Interviewer: The target is a TetR family transcriptional regulator: MSGPTPRSPVPRRPRRHDPGRRDRLIDAALTVIAERGVAGTTHREIARAADVPLGSMTYHFASLDEVLAEAFTRHADSVARVFDERLSAARDRDAAIEAVITLVSDDLLGARQDLVLSVELYVAAARNPALRTVTQAWMARSRQALERHFDATTARELDALIEGLVLHSALSTDPMTPEQIRHAICRHLR

The starting binder is: MSREFLERFVEYLREEIEELKASKSLKHRRAAEFLEGFLEAVLEEGITDPEDIIDRLYELARKSGSYGYAGAIKAMKVIKKARDA

Computed backbone of the complex, before any changes:
Amino acid sequence: MSGPTPRSPVPRRPRRHDPGRRDRLIDAALTVIAERGVAGTTHREIARAADVPLGSMTYHFASLDEVLAEAFTRHADSVARVFDERLSAARDRDAAIEAVITLVSDDLLGARQDLVLSVELYVAAARNPALRTVTQAWMARSRQALERHFDATTARELDALIEGLVLHSALSTDPMTPEQIRHAICRHLR
Amino acid sequence: MSREFLERFVEYLREEIEELKASKSLKHRRAAEFLEGFLEAVLEEGITDPEDIIDRLYELARKSGSYGYAGAIKAMKVIKKARDA
């Protein structure tokens, strides 16, 4: 057998109400939020980032609040997936502690764009109660991942500690060293 | 027409990737890694239409999480530049 298989037929361009177009708009919204903040996010900026007509926004979404809620939910799902991947791979409590250290040091600190989106979500939720459901669901998912290895009280405390360690390490003019981050996590869990 | 776009897109994207790899910023270097994977996917999958390239970009950005969206900002600028030339 030496002949190449033909490539799958290229799908015809979807009509404007295609579900893939809606996903593209949500992902484009995340890029706009990351670059300009929630305050700089409009239907026009999202449409421009997605390279689609402005009418696509009004066709797919009833409001900017709907777009923001769905975009931030997608972001929160992405972060929760990182938690789950790290903590599901840990085979015992000592490995889980190392996974938490790695989560802070490598995953969350290495992704400043994600930190910006997370901070934008918190500010938006503080001002818009409709977005608090997103933050509550996010915190619940992070705790569920930690609860694979830690009791509920510890998981809640760890979730908050991880967030504080990331914020201080990323934004402080005198950030904690990797050794200090490790120490803080280990001291909390002994 | 699509072939001319694709040739410019590949050229400009490779230039952007090299600039990002030369940066001391971790964010830029990880965006470069995402963009390398995106370019590879476009070429291996034989995607030539700009609309399909944009859809693939955002699909991959979603799967890659944080670094994907940073890379997508850069890639959209390249796509628009290649389209407008």
């Amino acid at each position: 057998m030496s002949g190449p298989t033909p490539r799958s037929p290229v799908p015809r361009r979807p009509r404007r109400h295609d579900p893939g177009r809606r996903d593209r708009l949500i992902d484009a919204a995340l890029t706009v939020i990351a670059e300009r903040g929630v305050a700089g996010t409009t239907h026009r900026e999202i449409a421009r980032a997605a390279d689609v007509p402005l009418g696509s926004m009004t066709y797919h979404f009833a409001s900017l609040d709907e777009v923001l809620a769905e975009a931030f939910t997608r972001h929160a799902d992405s972060v929760a997936r990182v938690f789950d991947e790290r903590l599901s791979a840990a085979r015992d409590r000592d490995a889980a502690i190392e996974a938490v250290i790695t989560l802070v040091s490598d995953d969350l600190l290495g992704a400043r764009q994600d930190l910006v989106l997370s901070v934008e979500l918190y500010v938006a939720a503080a001002r818009n109660p409709a977005l608090r459901t997103v933050t509550q669901a996010w915190m619940a998912r992070s705790r569920q991942a930690l609860e694979r290895h830690f009791d509920a009280t510890t998981a809640r405390e760890l979730d908050a500690l991880i967030e504080g360690l990331v914020l201080h390490s990323a934004l402080s003019t005198d950030p904690m060293t990797p050794e200090q981050i490790r120490h803080a996590i280990c001291r909390h869990l002994r | 027409m699509s072939r001319e776009f694709l040739e410019r897109f590949v050229e400009y994207l490779r230039e952007e990737i090299e600039e990002l790899k030369a940066s001391k910023s971790l964010k830029h270097r990880r965006a470069a890694e995402f963009l390398e994977g995106f370019l590879e996917a476009v070429l291996e999958e034989g995607i030539t239409d700009p609309e399909d390239i944009i859809d693939r970009l955002y699909e991959l950005a979603r799967k890659s999480g944080s670094y994907g969206y940073a890379g997508a900002i850069k890639a959209m600028k390249v796509i628009k530049k290649a389209r407008d030339a």

Designer: All structures, and all judgments of whether binding rises, falls or holds, are computed rather than measured.

Interviewer: What does R30P+K80E do to the binder?

Designer: Predicted affinity is much lower, with no reliable placement on the target. The binder's Lys80 hydrogen-bonds to the backbone of target Arg48, while binder Arg30 has no lasting contact. Glutamate cannot donate that bond, and proline may disrupt helix 2, so either could be responsible.

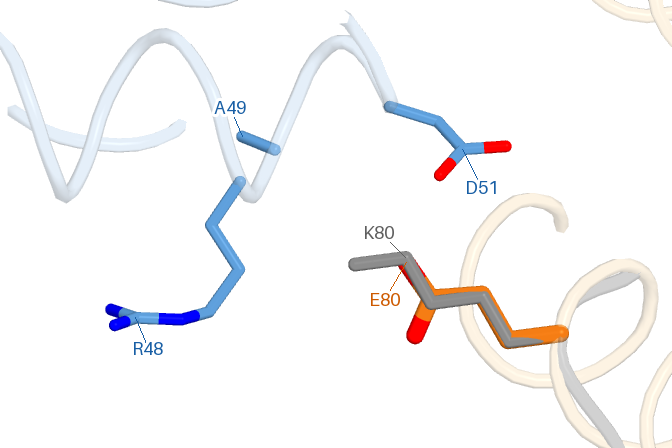
K80E overlaid on the earlier pose near target Arg48, Ala49 and Asp51, with the old side chain gray, the new one orange and target residues blue. Only one of the repeated predictions is pictured each time, with dashes for its possible hydrogen bonds; some don't hold up in repeat predictions, and the text doesn't count them.

Interviewer: And R83D?

Designer: Predicted affinity is about the same, so the start remains the running best. Binder Arg83 forms a salt bridge with target Asp51, whereas aspartate finds no steady partner and the binder shifts. That bridge seems dispensable here.

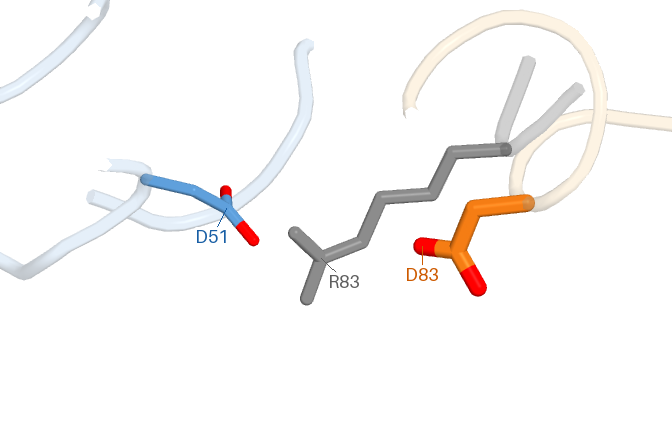
R83D beside target Asp51.

Interviewer: How does I54L+D55L+R62F fare?

Designer: This mutant has far lower predicted affinity and no dependable binding position. In the start, binder Ile54 rests against target Arg24 and Asp51, while binder Asp55 and Arg62 form salt bridges with target Arg24 and Asp27, respectively. Hydrophobic replacements probably suit this charged patch poorly, though their effects cannot be separated.

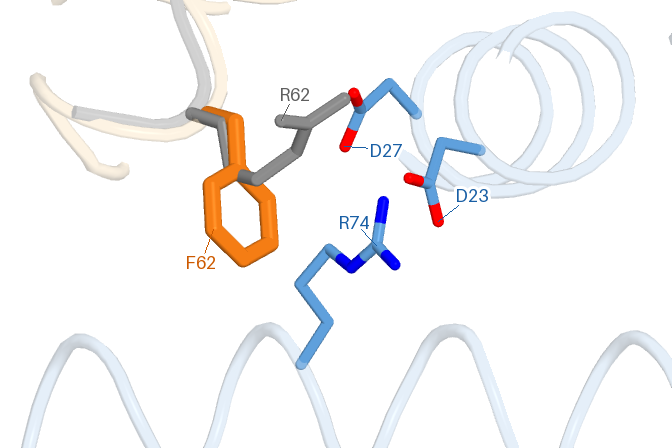
R62F overlaid on the earlier pose, with target Asp23, Asp27 and Arg74.

Interviewer: What about S64A?

Designer: Predicted affinity is higher, making this the running best. Neither serine nor alanine holds a target contact, although the binder repositions. Alanine may stabilize helix 3, but the contacts do not explain the gain.

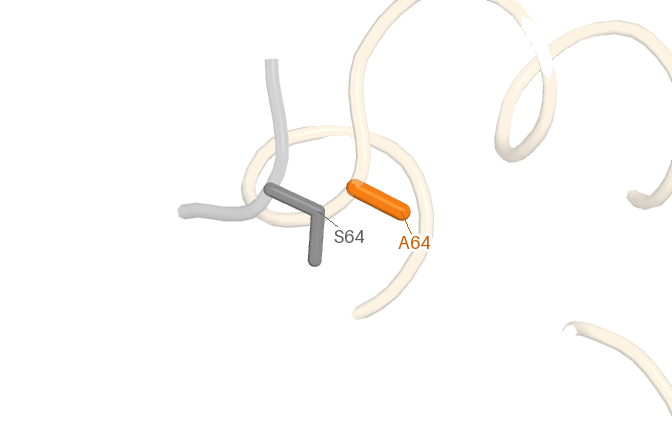
S64A, with no target residue near enough to draw.

Interviewer: What happens with R62W+R83V?

Designer: It gives much lower predicted affinity and no trustworthy pose. The substitutions remove the salt bridges from binder Arg62 to target Asp27 and from binder Arg83 to target Asp51. Since position 83 tolerates aspartate in the start, I suspect the bulky, uncharged tryptophan, but this pair cannot establish that.

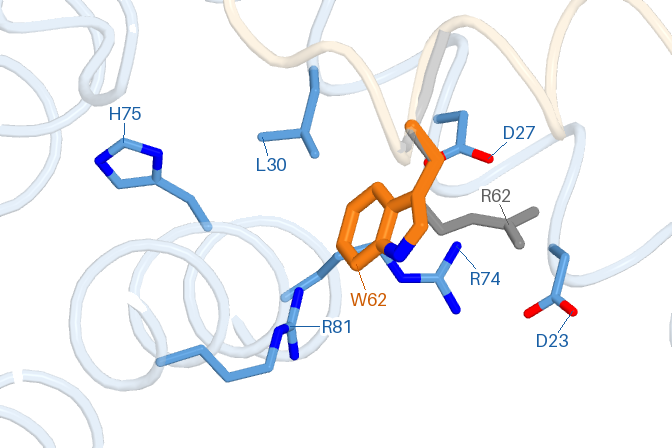
R62W overlaid on the earlier pose, with target residues including Asp23, Asp27 and Arg74.

Interviewer: And D84N?

Designer: Predicted affinity comes out lower, so the binder keeps Asp84. Neither side chain at this loop position steadily engages the target. The pose moves, but no direct contact accounts for the loss.

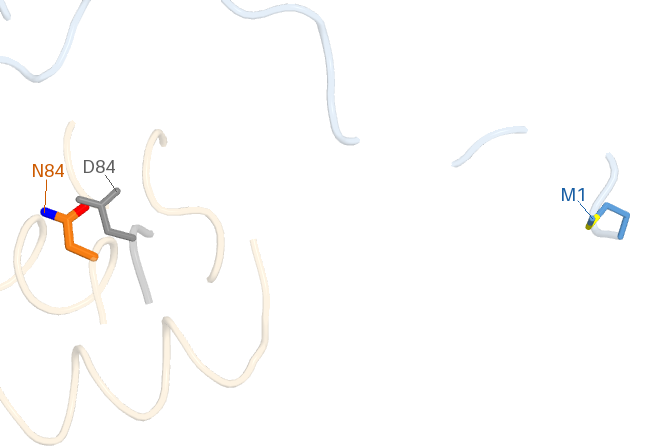
D84N with target Met1.

Interviewer: What does K27R do?

Designer: Predicted affinity is higher, and the substitution is kept. Binder Lys27 has no steady partner, but arginine forms a salt bridge with target Asp114, hydrogen-bonds to the backbone of target Ala34 and leans on target Val116. Both side chains are positive, so arginine's reach and branched hydrogen-bonding tip probably make the difference. Binder Tyr67 also gains contact with target Asp114.

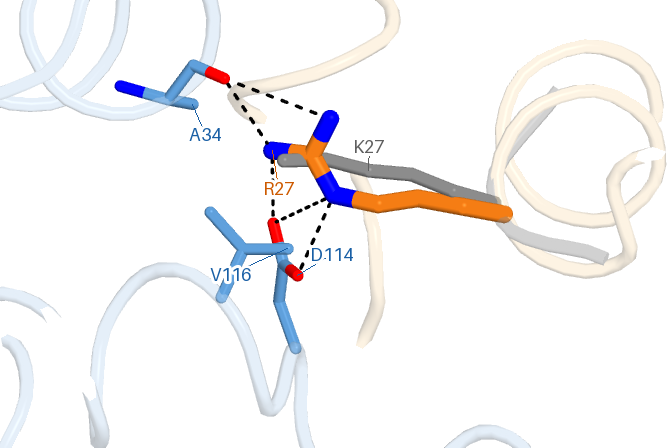
K27R with target Ala34, Asp114 and Val116, the old binder overlaid on the new pose.

Interviewer: How about K21R+H28E+A70F?

Designer: With higher predicted affinity, this becomes the running best. Binder Ala70 only grazes target Ala34 and Asp114, whereas phenylalanine settles against Ala34, plausibly filling spare space. Binder positions 21 and 28 make no steady contacts before or after, but cannot be ruled out. Elsewhere, binder Arg30 gains a hydrogen bond to the backbone of target Gly110, while binder Tyr67 and Lys80 lose packing against target Asp114 and Asp51, respectively.

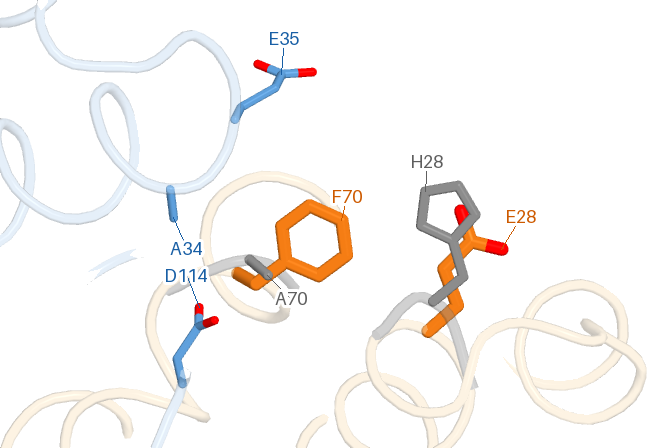
A70F+H28E with target Ala34, Glu35 and Asp114.

Interviewer: And L6F+K74H?

Designer: Predicted affinity is higher, and both carry forward. Neither position steadily contacts the target in either form, so the effect may be indirect. Binder Arg62 now meets target Asp23, and binder Tyr67 lies against target Gly110 and hydrogen-bonds to its backbone. Meanwhile, binder Arg30, Tyr58 and Ser66 lose their respective contacts with target Ala111, Thr31 and His75.

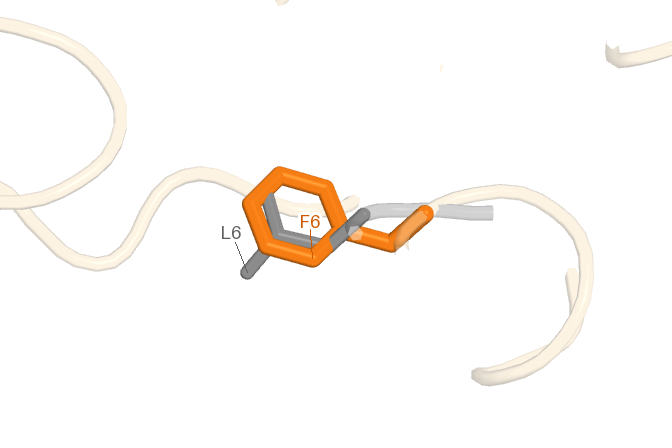
L6F, with no target residue within drawing range.

Interviewer: What comes of E16K+I47L+K81E+A85S?

Designer: Higher predicted affinity results, so all four join the running best. None of these positions has a persistent target contact before or after, which leaves the gain unexplained.

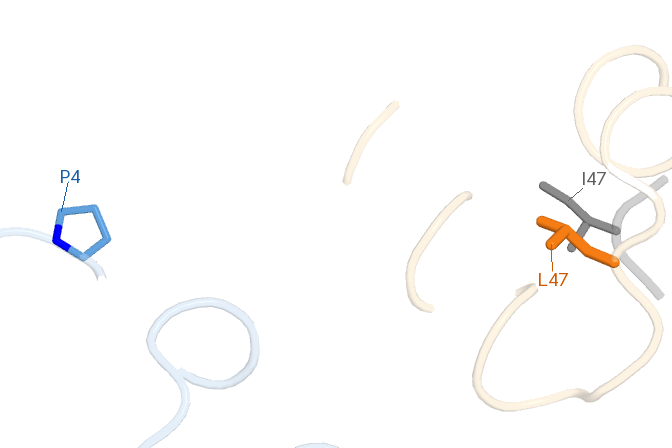
I47L with target Pro4.

Interviewer: What about E44R?

Designer: Predicted affinity is essentially unchanged, and the binder retains Glu44. Neither side chain steadily touches the target, which may be why reversing the charge matters little.

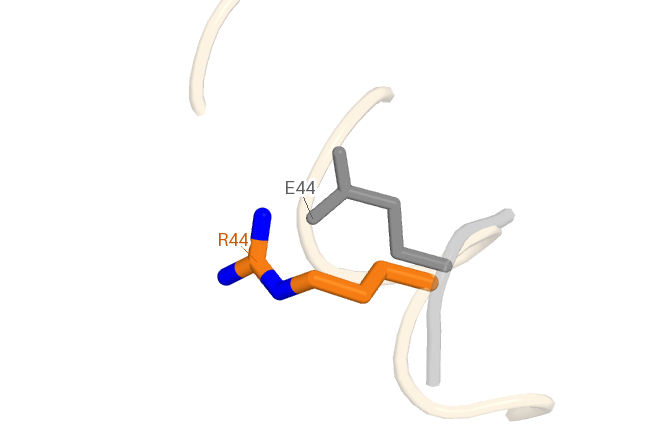
E44R, with no target residue close enough to show.

Interviewer: And Y69K?

Designer: Predicted affinity is far lower, and no convincing complex emerges. Binder Tyr69 hydrogen-bonds to target Asp27 and nestles against it and target Leu30. Lysine could in principle pair with the aspartate, so the ring's shape and packing appear to matter more than an opposite charge.

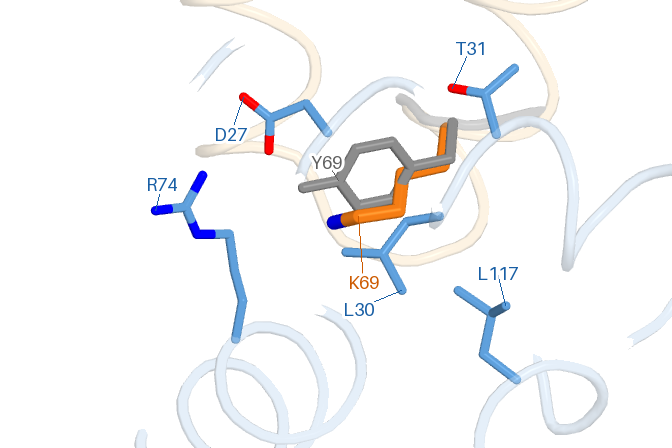
Y69K overlaid on the earlier pose, with target residues including Asp27, Leu30 and Thr31.

Interviewer: How does R27M+M76V fare?

Designer: Its predicted affinity is much lower. Binder Arg27's salt bridge with target Asp114 disappears, and methionine finds no steady contact. Binder position 76 changes less, from brushing target Ala49 and Asp51 to brushing only Ala49. Binder Leu26, Arg62 and Ser66 also lose contacts, though binder Arg30 regains target Ala111. The lost bridge looks the likelier cause, but the substitutions come together.

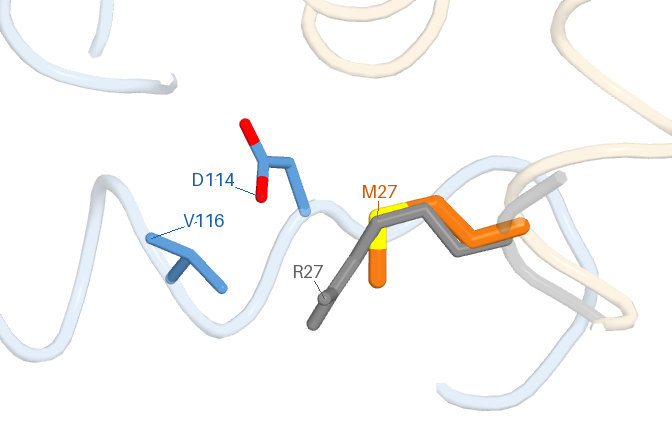
R27M with target Asp114 and Val116.

Interviewer: What does Y67E+F70I do?

Designer: Predicted affinity ends up far lower. In the running best, binder Tyr67 lies along the target loop from Gly110 to Asp114, and binder Phe70 sits against target Ala34, Asp114 and Val116. The mutant shifts: its Glu67 forms a salt bridge with target Arg81, and its Ile70 merely skims target Ser78. New contacts elsewhere apparently fail to compensate, suggesting that one or both rings help hold the binder in place.

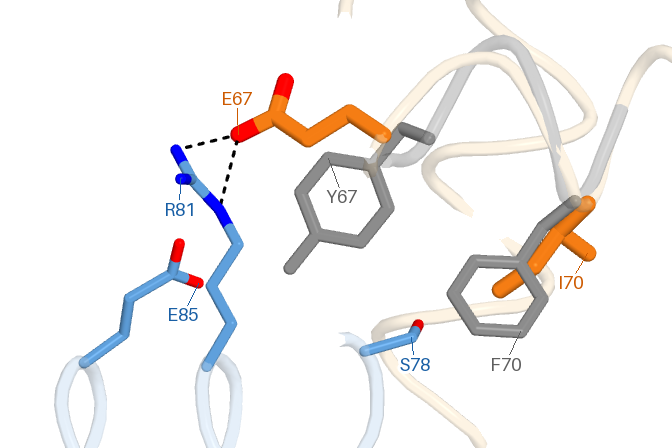
Y67E+F70I with target Ser78, Arg81 and Glu85, the old binder overlaid on the new pose.

Interviewer: And R27M alone?

Designer: Predicted affinity is much lower, so a large loss does not require M76V. Methionine touches target Gln113 but cannot reproduce the salt bridge to target Asp114. Binder Leu26, Arg62 and Ser66 again lose contacts, with target Gly110, Asp23 and Gln113, respectively. Taken with the lysine comparison, this suggests a need for both arginine's charge and its shape.

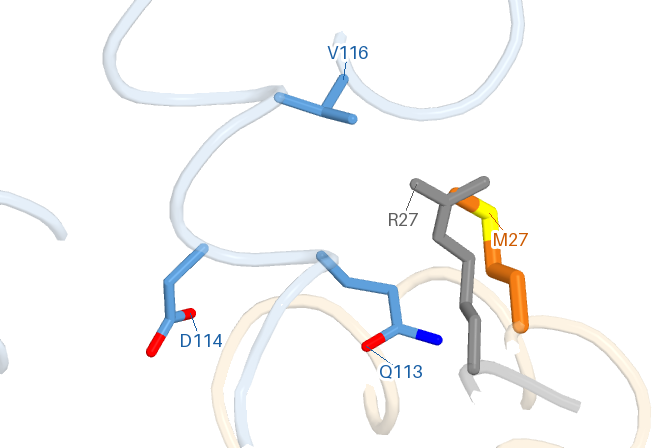
R27M with target Gln113, Asp114 and Val116.

Interviewer: What about R62S+S66W+Y67F+K80R?

Designer: This mutant shows far lower predicted affinity. Binder Ser62 hardly reaches target Asp27, losing the salt bridge. Binder Trp66 presses against target Gln113 and Asp114 without serine's hydrogen bonds, and binder Phe67 lacks the hydroxyl for bonding to target Gly110. Binder Arg80 gives up lysine's bonds to target Arg48 and Asp51 and sits near Arg48's like charge. The lost polar contacts plausibly add up, but no substitution can be singled out.

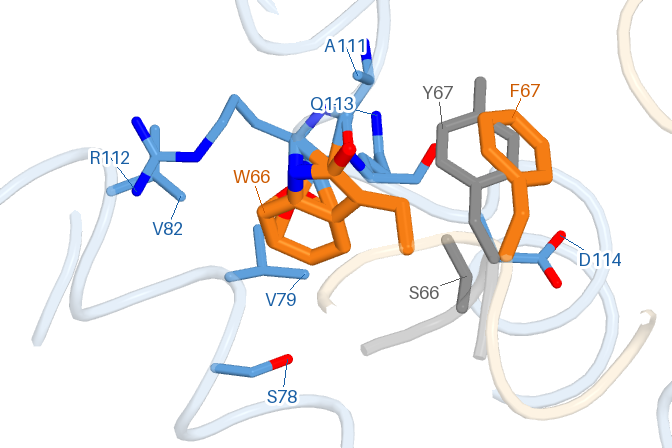
S66W+Y67F with target residues including Ala111, Gln113 and Asp114.

Interviewer: How about Y69I+A72H?

Designer: Much lower affinity is predicted, with no reliable pose. Isoleucine lacks the ring and hydroxyl that binder Tyr69 presents to target Asp27 and Leu30. Binder Ala72 just reaches target Thr31, so histidine may crowd that spot. Either substitution could be responsible.

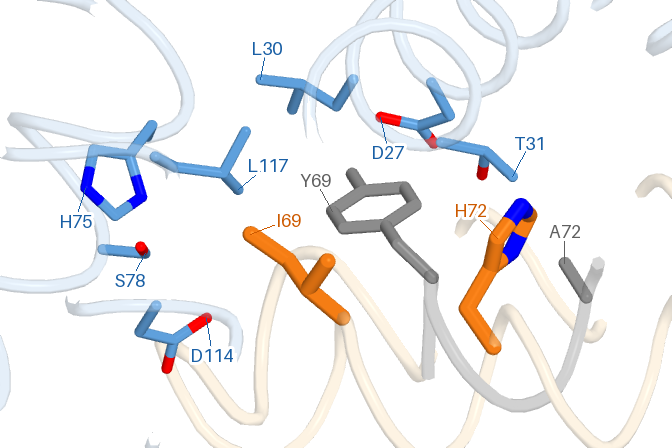
Y69I+A72H with target residues including Asp27, Leu30 and Thr31.

Interviewer: And F70P?

Designer: Predicted affinity is far lower, and the binder has no credible placement. Proline removes the ring that meets target Ala34, Asp114 and Val116. It also lacks a backbone amide hydrogen and may distort binder helix 4, which carries much of the interface.

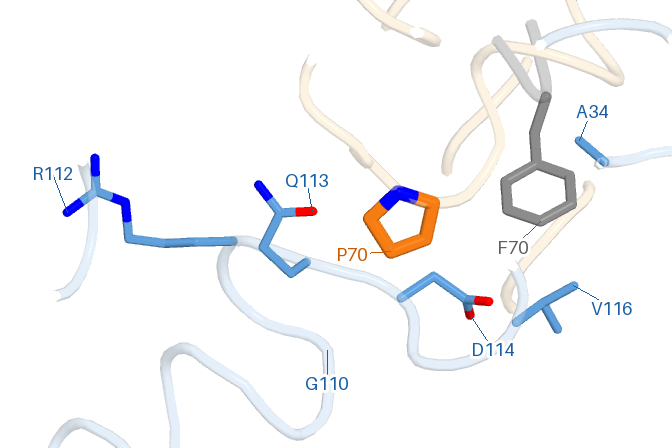
F70P overlaid on the earlier pose, with target residues including Ala34, Asp114 and Val116.

Interviewer: Which design is best overall?

Designer: The one carrying L6F+E16K+K21R+K27R+H28E+I47L+S64A+A70F+K74H+K81E+A85S. Its predicted affinity is much higher than the start's, and its interface is modelled with confidence. Its sequence is: MSREFFERFVEYLREKIEELRASKSLRERRAAEFLEGFLEAVLEEGLTDPEDIIDRLYELARKAGSYGYFGAIHAMKVIKEARDS

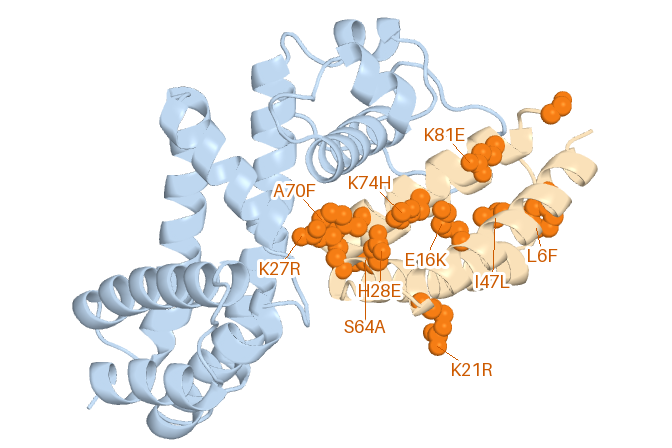
The whole final complex, with the target pale blue, the binder pale orange and side chains that differ from the start as orange spheres.

Interviewer: What does this target want from a binder?

Designer: The predictions favor aromatic residues on binder helix 4, surrounded by well-matched polar groups. Binder Tyr69 supplies a ring and hydroxyl at target Asp27 and Leu30, binder Phe70 covers target Ala34 and Val116, and binder Ser66 and Tyr67 hydrogen-bond to the target loop from Gly110 to Asp114. At binder position 27, arginine paired with target Asp114 does better than lysine or methionine. The evidence is clearest at positions 27, 69 and 70, each changed alone, although proline at 70 may act through the backbone.

Around these, the favored design pairs binder Glu51 and Asp55 with target Arg24, binder Arg62 with target Asp27, binder Lys77 with target Glu35, and binder Lys80 and Arg83 with target Asp51, while binder Ile54, Tyr58 and Ile73 add packing. Their individual worth is less certain, and Arg83 appears replaceable in the start.

The predictions argue against removing the interface rings, putting proline in the contacting helices, or trading several polar contacts for hydrophobic bulk. They also favor some substitutions with no direct target contact, such as S64A, so those positions deserve attention too.